Scientist: The target is a bacterial Fido domain-containing protein: MYSKLCEQESIRFPLYEKQRKAIDAVVKTVEGSWFGVTRFSASEEKAVAYLCFIIKDHPVTDGNKRLALLWFKIYCEVFELRPQEPEYGYDALAVGIEKTKLEMDSLLEAVKLILFGKVDMYT

The starting nanobody, numbered sequentially, is: QVQLVESGGGLVQPGGSLRLSCVDSRSISSYILLNWYRQAPGKERELVAALFGDVPIGYADSVKGRFTISRDNAKNTVYLQMRDLKPEDTAVYYCNLLDLRTGERTPWGQGTQVTVSS

A model of the two together, with the target as the first chain:
């Protein structure tokens, strides 16, 4: 599923085996379910989850912020999402995501609010 | 109803320092994007500094190295520390905050005047 998404997005990263495994783990976290309940069901939630998890989990040695932003952009294009431009730009937001001490659930909610505004959390 | 009050402005000579405050009557802990703006006479309001959660994420090029944004949740206050002030910094300064809980930005306040003249 997630490998197919990478191919469909035309994402071509020079990935080493270790980095591939780490990215696969991020994809499983974002796309996975537990007892039939998915953690991220809406496309906006998934797009934000990829952005935050790639930056925080640091799956590649270098360029995780660039990778996360590229993945987010392609994901939004494929799923026809219309994110709002962050006022100080995507690069500044990515630095904020990387460095903030916000817990992951709060971080995901904050980034979703910044990029998509108020989104119905459970419908 | 949110009530933000900007203060700490004044008249200062070039090279001087000021510390602006933006105080909320309520807790600021739910604000996730905390920004300072300024508007000089005859100009559009411009973003000066931005704080994401606990992280300063950007400054306008004209103020880099001179201005520092911060927050103190215990005092319900957002700060803009301004150093090495220049005549070009003369403006009314405003804060504007994004509330994670409501998804809305605060209304614009009256601002605080900063005047830098020799």
């Amino acid at each position: 599923m997630y490998s197919k998404l990478c191919e469909q997005e035309s994402i071509r990263f020079p990935l080493y085996e270790k980095q591939r495994k780490a990215i696969d783990a991020v994809v499983k976290t974002v796309e996975g379910s537990w007892f039939g309940v998915t953690r991220f069901s809406a496309s906006e939630e998934k797009a934000v989850a990829y952005l935050c998890f790639i930056i925080k989990d640091h799956p590649v040695t270098d360029g995780n912020k660039r990778l996360a932003l590229l993945w987010f952009k392609i994901y939004c294009e494929v799923f026809e999402l219309r994110p709002q431009e962050p006022e100080y730009g995507y690069d500044a937001l990515a630095v904020g995501i990387e460095k903030t001490k916000l817990e992951m659930d709060s971080l995901l909610e904050a980034v979703k609010l910044i990029l998509f505004g108020k989104v119905d959390m459970y419908t | 109803q949110v009530q933000l009050v900007e203060s700490g402005g004044g008249l200062v000579q070039p090279g001087g320092s000021l510390r602006l405050s933006c105080v909320d009557s309520r807790s600021i802990s739910s604000y996730i994007l905390l920004n300072w703006y300024r508007q000089a006479p005859g100009k559009e309001r411009e973003l000066v500094a931005a704080l994401f959660g606990d992280v300063p994420i950007g400054y306008a090029d004209s103020v880099k190295g001179r201005f520092t944004i911060s927050r103190d949740n215990a005092k319900n206050t957002v700060y803009l520390q301004m150093r090495d002030l220049k005549p070009e910094d003369t403006a009314v300064y405003y804060c504007n905050l994004l509330d994670l809980r409501t998804g809305e930005r605060t209304p614009w306040g009256q601002g605080t005047q900063v005047t830098v003249s020799s």

All structures and binding outcomes here come from predictions, not measurements.

The binder's I57, in CDR2, rests against the target's A92. Where does I57T land relative to the starting design?

Colleague: Below it in predicted binding. Threonine still touches A92, but is smaller and more polar, so it probably covers that nonpolar spot less well.

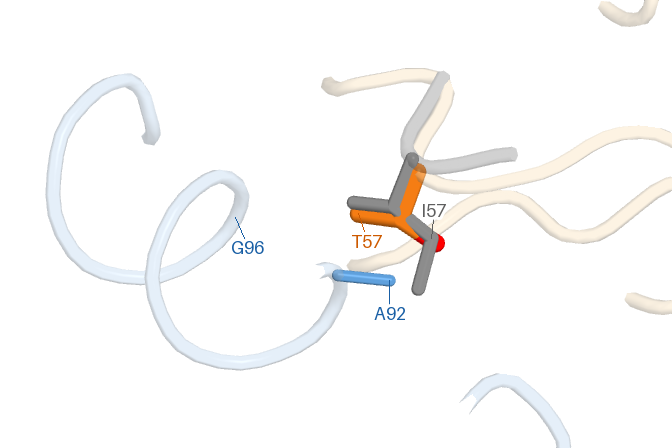
I57T near the target's A92 and G96, with the old side chain gray, the new one orange and target residues blue. Only one of the repeated predictions is pictured each time, with dashes for its possible hydrogen bonds; some don't hold up in repeat predictions, and the text doesn't count them.

Scientist: Does I57F, putting a ring at that A92 contact, make a weaker binder?

Colleague: Yes, much weaker in the prediction, with no reliable pose. The rigid ring may be too bulky there.

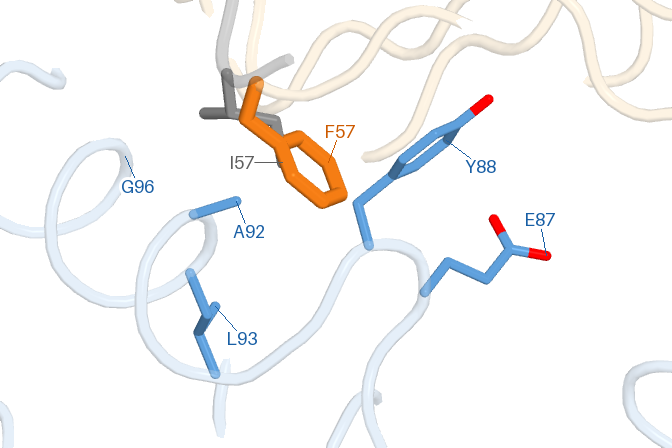
I57F with the target's Y88, A92 and L93.

Scientist: The binder's F52, also in CDR2, lies against the target's L93, G96, T100, L107 and I114. What's the verdict on F52L?

Colleague: Very unfavourable for predicted binding, and the model cannot settle on a placement. Leucine probably cannot fill the broad, mostly nonpolar patch that the ring covers.

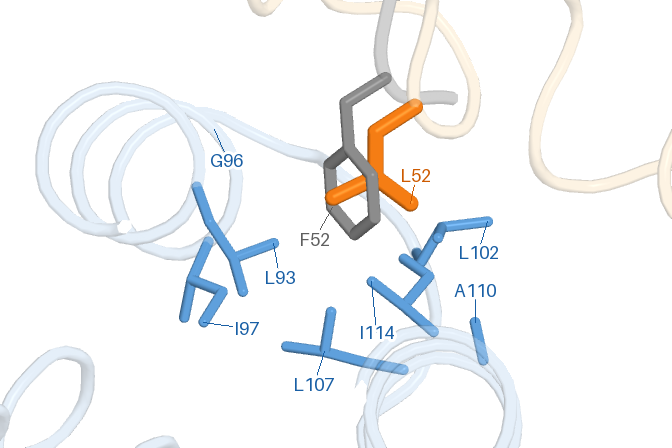
F52L amid the target's L93, G96, L107 and I114.

Scientist: In CDR3, the binder's D99 only grazes the target's L113. What's the likely effect of D99L?

Colleague: Likely a large loss in binding, with an uncertain pose. The contacts don't explain it; perhaps aspartate helps shape the loop.

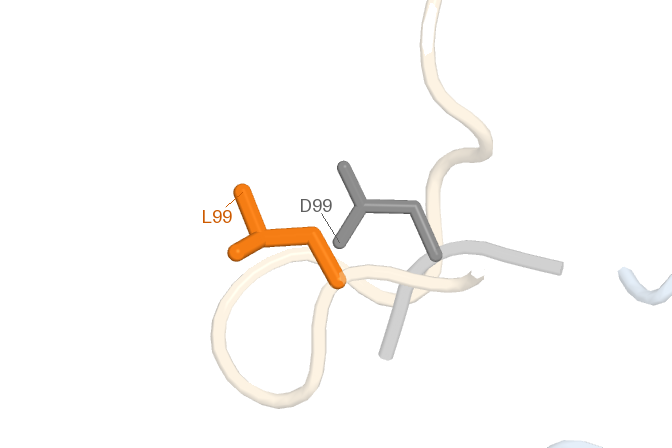
D99L, with no target residue close enough to draw.

Scientist: Next door, the binder's L100 contacts the target's E109, A110 and L113. How does L100F stack up?

Colleague: Far behind in predicted binding, with no dependable docking. Leucine seems to fit against this helix in a way the larger ring cannot.

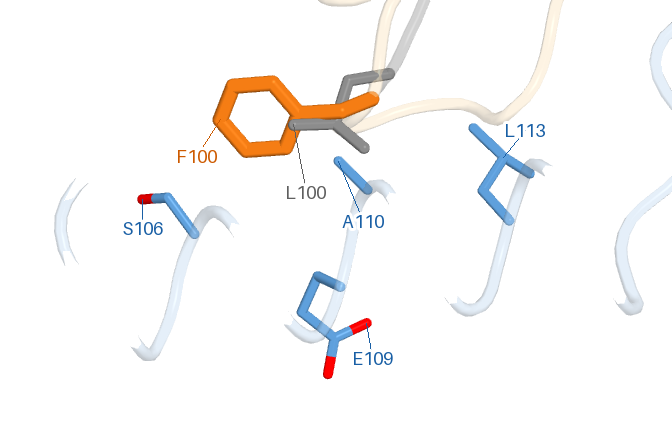
L100F beside the target's E109, A110 and L113.

Scientist: The binder's R105, in CDR3, forms a salt bridge with the target's E87. Should I prioritize R105A?

Colleague: No particular reason to; predicted binding is about unchanged. Alanine gives up the bridge and touches the target's M121, so the charge pair appears dispensable. The starting sequence remains the working design.

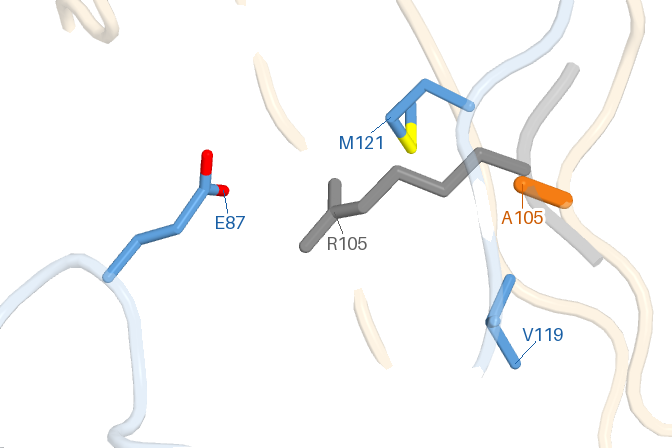
R105A with the target's E87, V119 and M121.

Scientist: Back at the binder's I57, on the target's A92, where does I57L land?

Colleague: Below the working design, by prediction. Leucine keeps the A92 contact, but the binder's Y37 stops packing against the target's E87. Leucine is isoleucine's isomer, so shape seems to matter as well as greasiness.

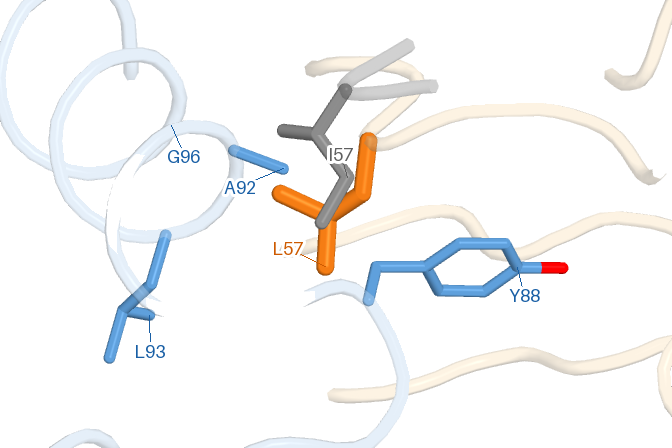
I57L near the target's Y88, A92 and L93.

Scientist: The binder's L98, in CDR3, leans on the target's L113. Does L98A weaken binding?

Colleague: Yes, the predicted weakening is large, and no convincing pose emerges. A methyl group is probably too short to replace that leucine-to-leucine contact.

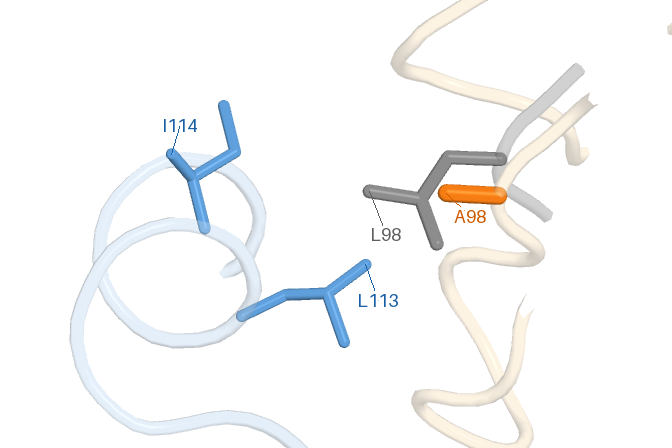
L98A beside the target's L113 and I114.

Scientist: In CDR2, the binder's D54 hydrogen-bonds to the target's T100 and the backbone of K101. What's the verdict on D54S?

Colleague: Unfavourable, with weaker binding expected. Serine holds no lasting target contact, probably because it lacks the reach and paired oxygens of a carboxylate.

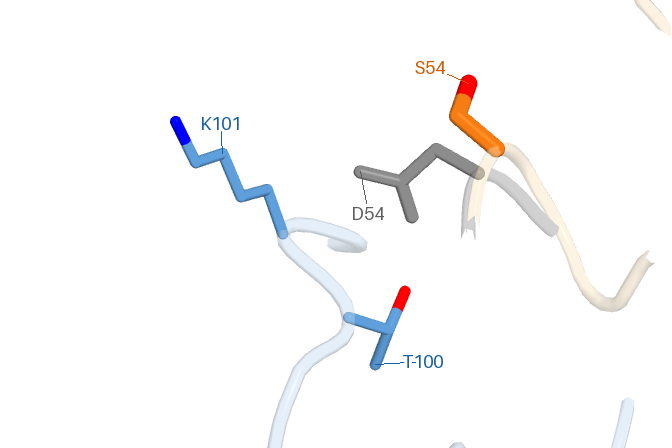
D54S with the target's T100 and K101.

Scientist: What's the likely effect of R105T, replacing the arginine that pairs with the target's E87?

Colleague: Likely no real change in binding. Threonine makes no consistent contact. Elsewhere, the binder's N35 loses its hydrogen bond to E87, while its I57 picks up the target's Y88. Again the bridge looks optional.

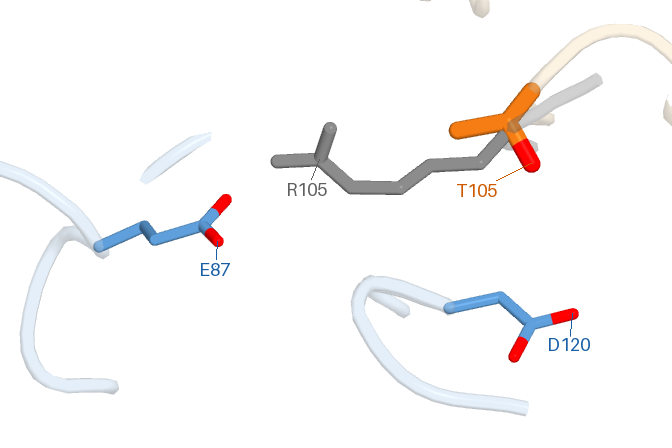
R105T with the target's E87 and D120.

Scientist: The binder's G103, in CDR3, just brushes the target's L113 and K118. How does G103D compare with the working design?

Colleague: Far behind in modelled binding, with no trustworthy pose. The loop may need glycine's backbone freedom, or there may be no room for a charged side chain.

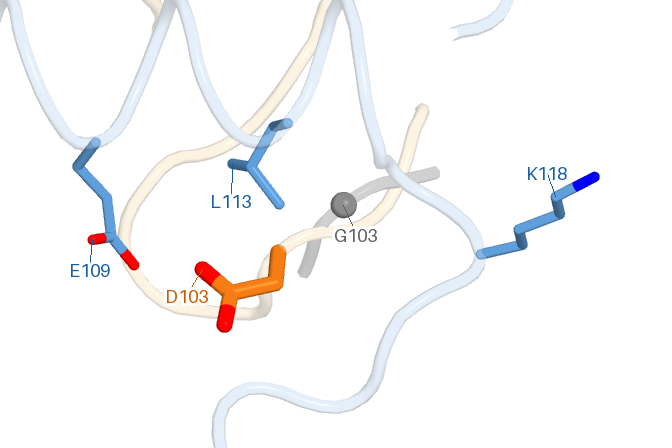
G103D near the target's E109, L113 and K118.

Scientist: The binder's G53, in CDR2, has no steady contact with the target. Should I prioritize G53D?

Colleague: Yes, predicted binding rises. Aspartate hydrogen-bonds to the target's T100 and nestles against its L102, plausibly adding a foothold on that loop. This mutant becomes the working design.

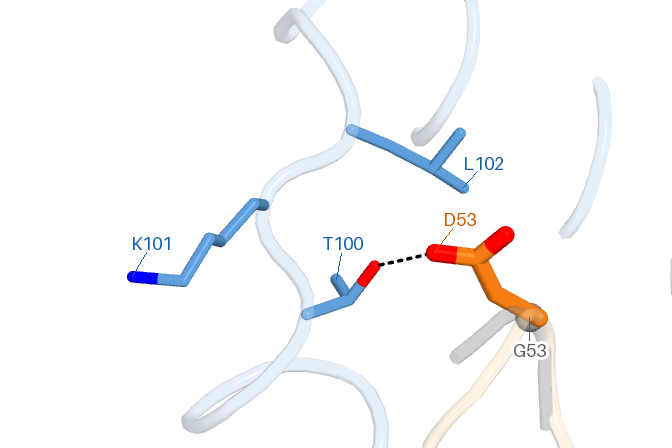
G53D with the target's T100, K101 and L102.

Scientist: With D53 in place, the binder's L100 sits on the target's E109 and A110. Where does L100K land?

Colleague: Below the working design in predicted binding. Lysine only skims the target's L102 and L113, with no salt bridge to E109, and the binder's F52 loses touch with A110. Together with L100F, this suggests the site prefers a medium-sized aliphatic side chain.

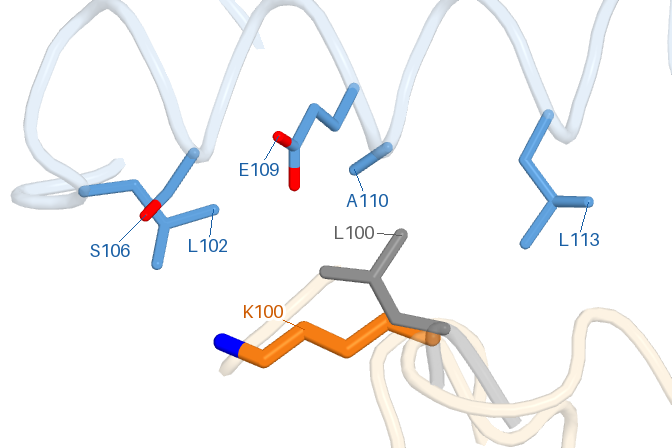
L100K near the target's L102, E109, A110 and L113.

Scientist: Does I57W, at the binder's contact with the target's A92, make a weaker binder?

Colleague: Yes, far weaker as modelled. Tryptophan touches the target's P86, E87, L93 and I114 instead. Despite some new contacts elsewhere, the binder loses Y37's hydrogen bond to E87, F52's packing on L93 and L98's on L113. The bulky ring seems to disturb the whole fit.

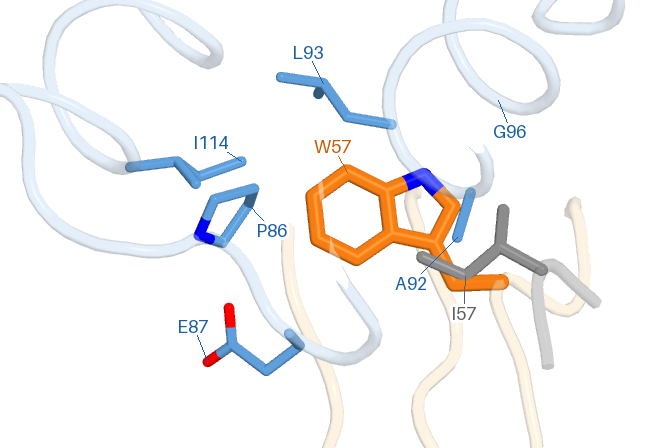
I57W among the target's P86, E87, L93 and I114.

Scientist: What's the verdict on R105F, an aromatic in place of the salt bridge to the target's E87?

Colleague: Neutral; predicted binding stays about the same. The ring finds no stable partner. With small, polar and aromatic replacements all tolerated, this position apparently contributes little.

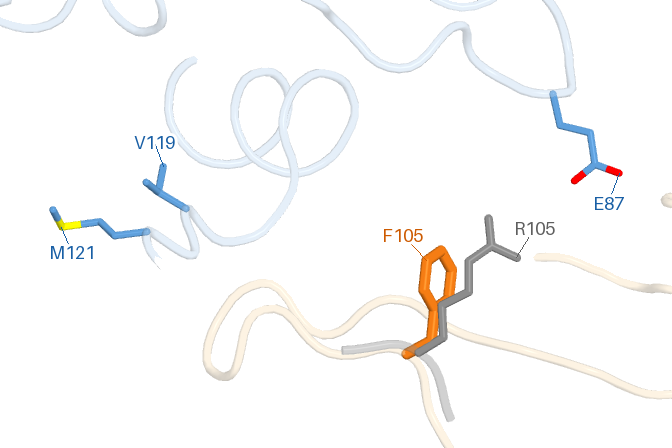
R105F with the target's E87, V119 and M121.

Scientist: The binder's G58, in CDR2, makes no regular target contact. What's the likely effect of G58H?

Colleague: Likely a large gain in binding. Histidine packs against the target's Y88, and its flat ring probably suits the tyrosine, offering surface that glycine lacks. The working design takes this mutation too.

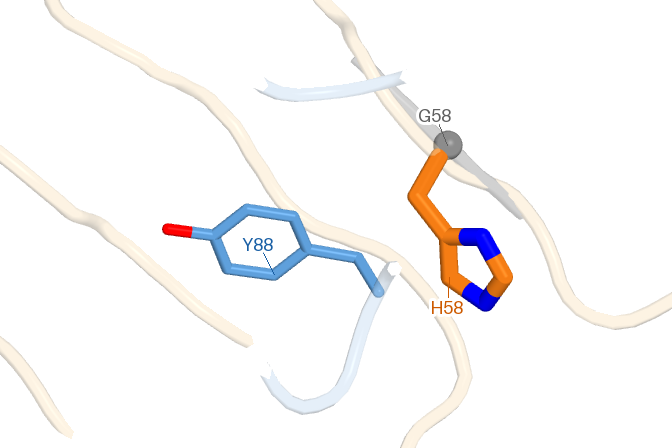
G58H beside the target's Y88.

Scientist: Which design comes out best overall?

Colleague: G53D+G58H, which has a confidently modelled interface and is predicted to bind far better than the start: QVQLVESGGGLVQPGGSLRLSCVDSRSISSYILLNWYRQAPGKERELVAALFDDVPIHYADSVKGRFTISRDNAKNTVYLQMRDLKPEDTAVYYCNLLDLRTGERTPWGQGTQVTVSS

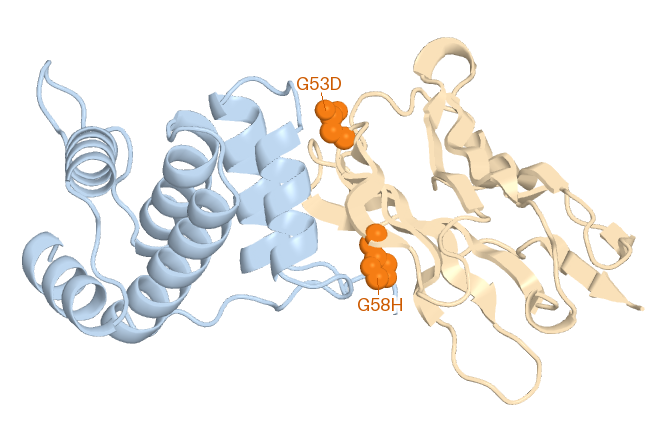
The final complex, with the target pale blue, the binder pale orange and the side chains of G53D+G58H as orange spheres.

Scientist: So what does this target want from a binder?

Colleague: The predictions favor closely fitted nonpolar side chains against its helices. That means the binder's F52 on the patch around the target's L93, L107 and I114, I57 on A92, L98 on L113, and L100 on E109 and A110.

At the target's loops, they favor an aspartate at binder position 53 to hydrogen-bond with T100, and a histidine at 58 against Y88. The framework's Y37 and L47 also meet the target's E87, though neither is tested by mutation.

They argue against shrinking the binder's F52 or L98, putting aromatics at 57 or 100, using threonine or leucine at 57, or adding lysine at 100. Its D99 and G103 are best kept despite their slight contacts. So is D54, although the evidence predates G53D and it has no steady contact in the final model. Position 105 looks permissive, and its salt bridge need not be preserved.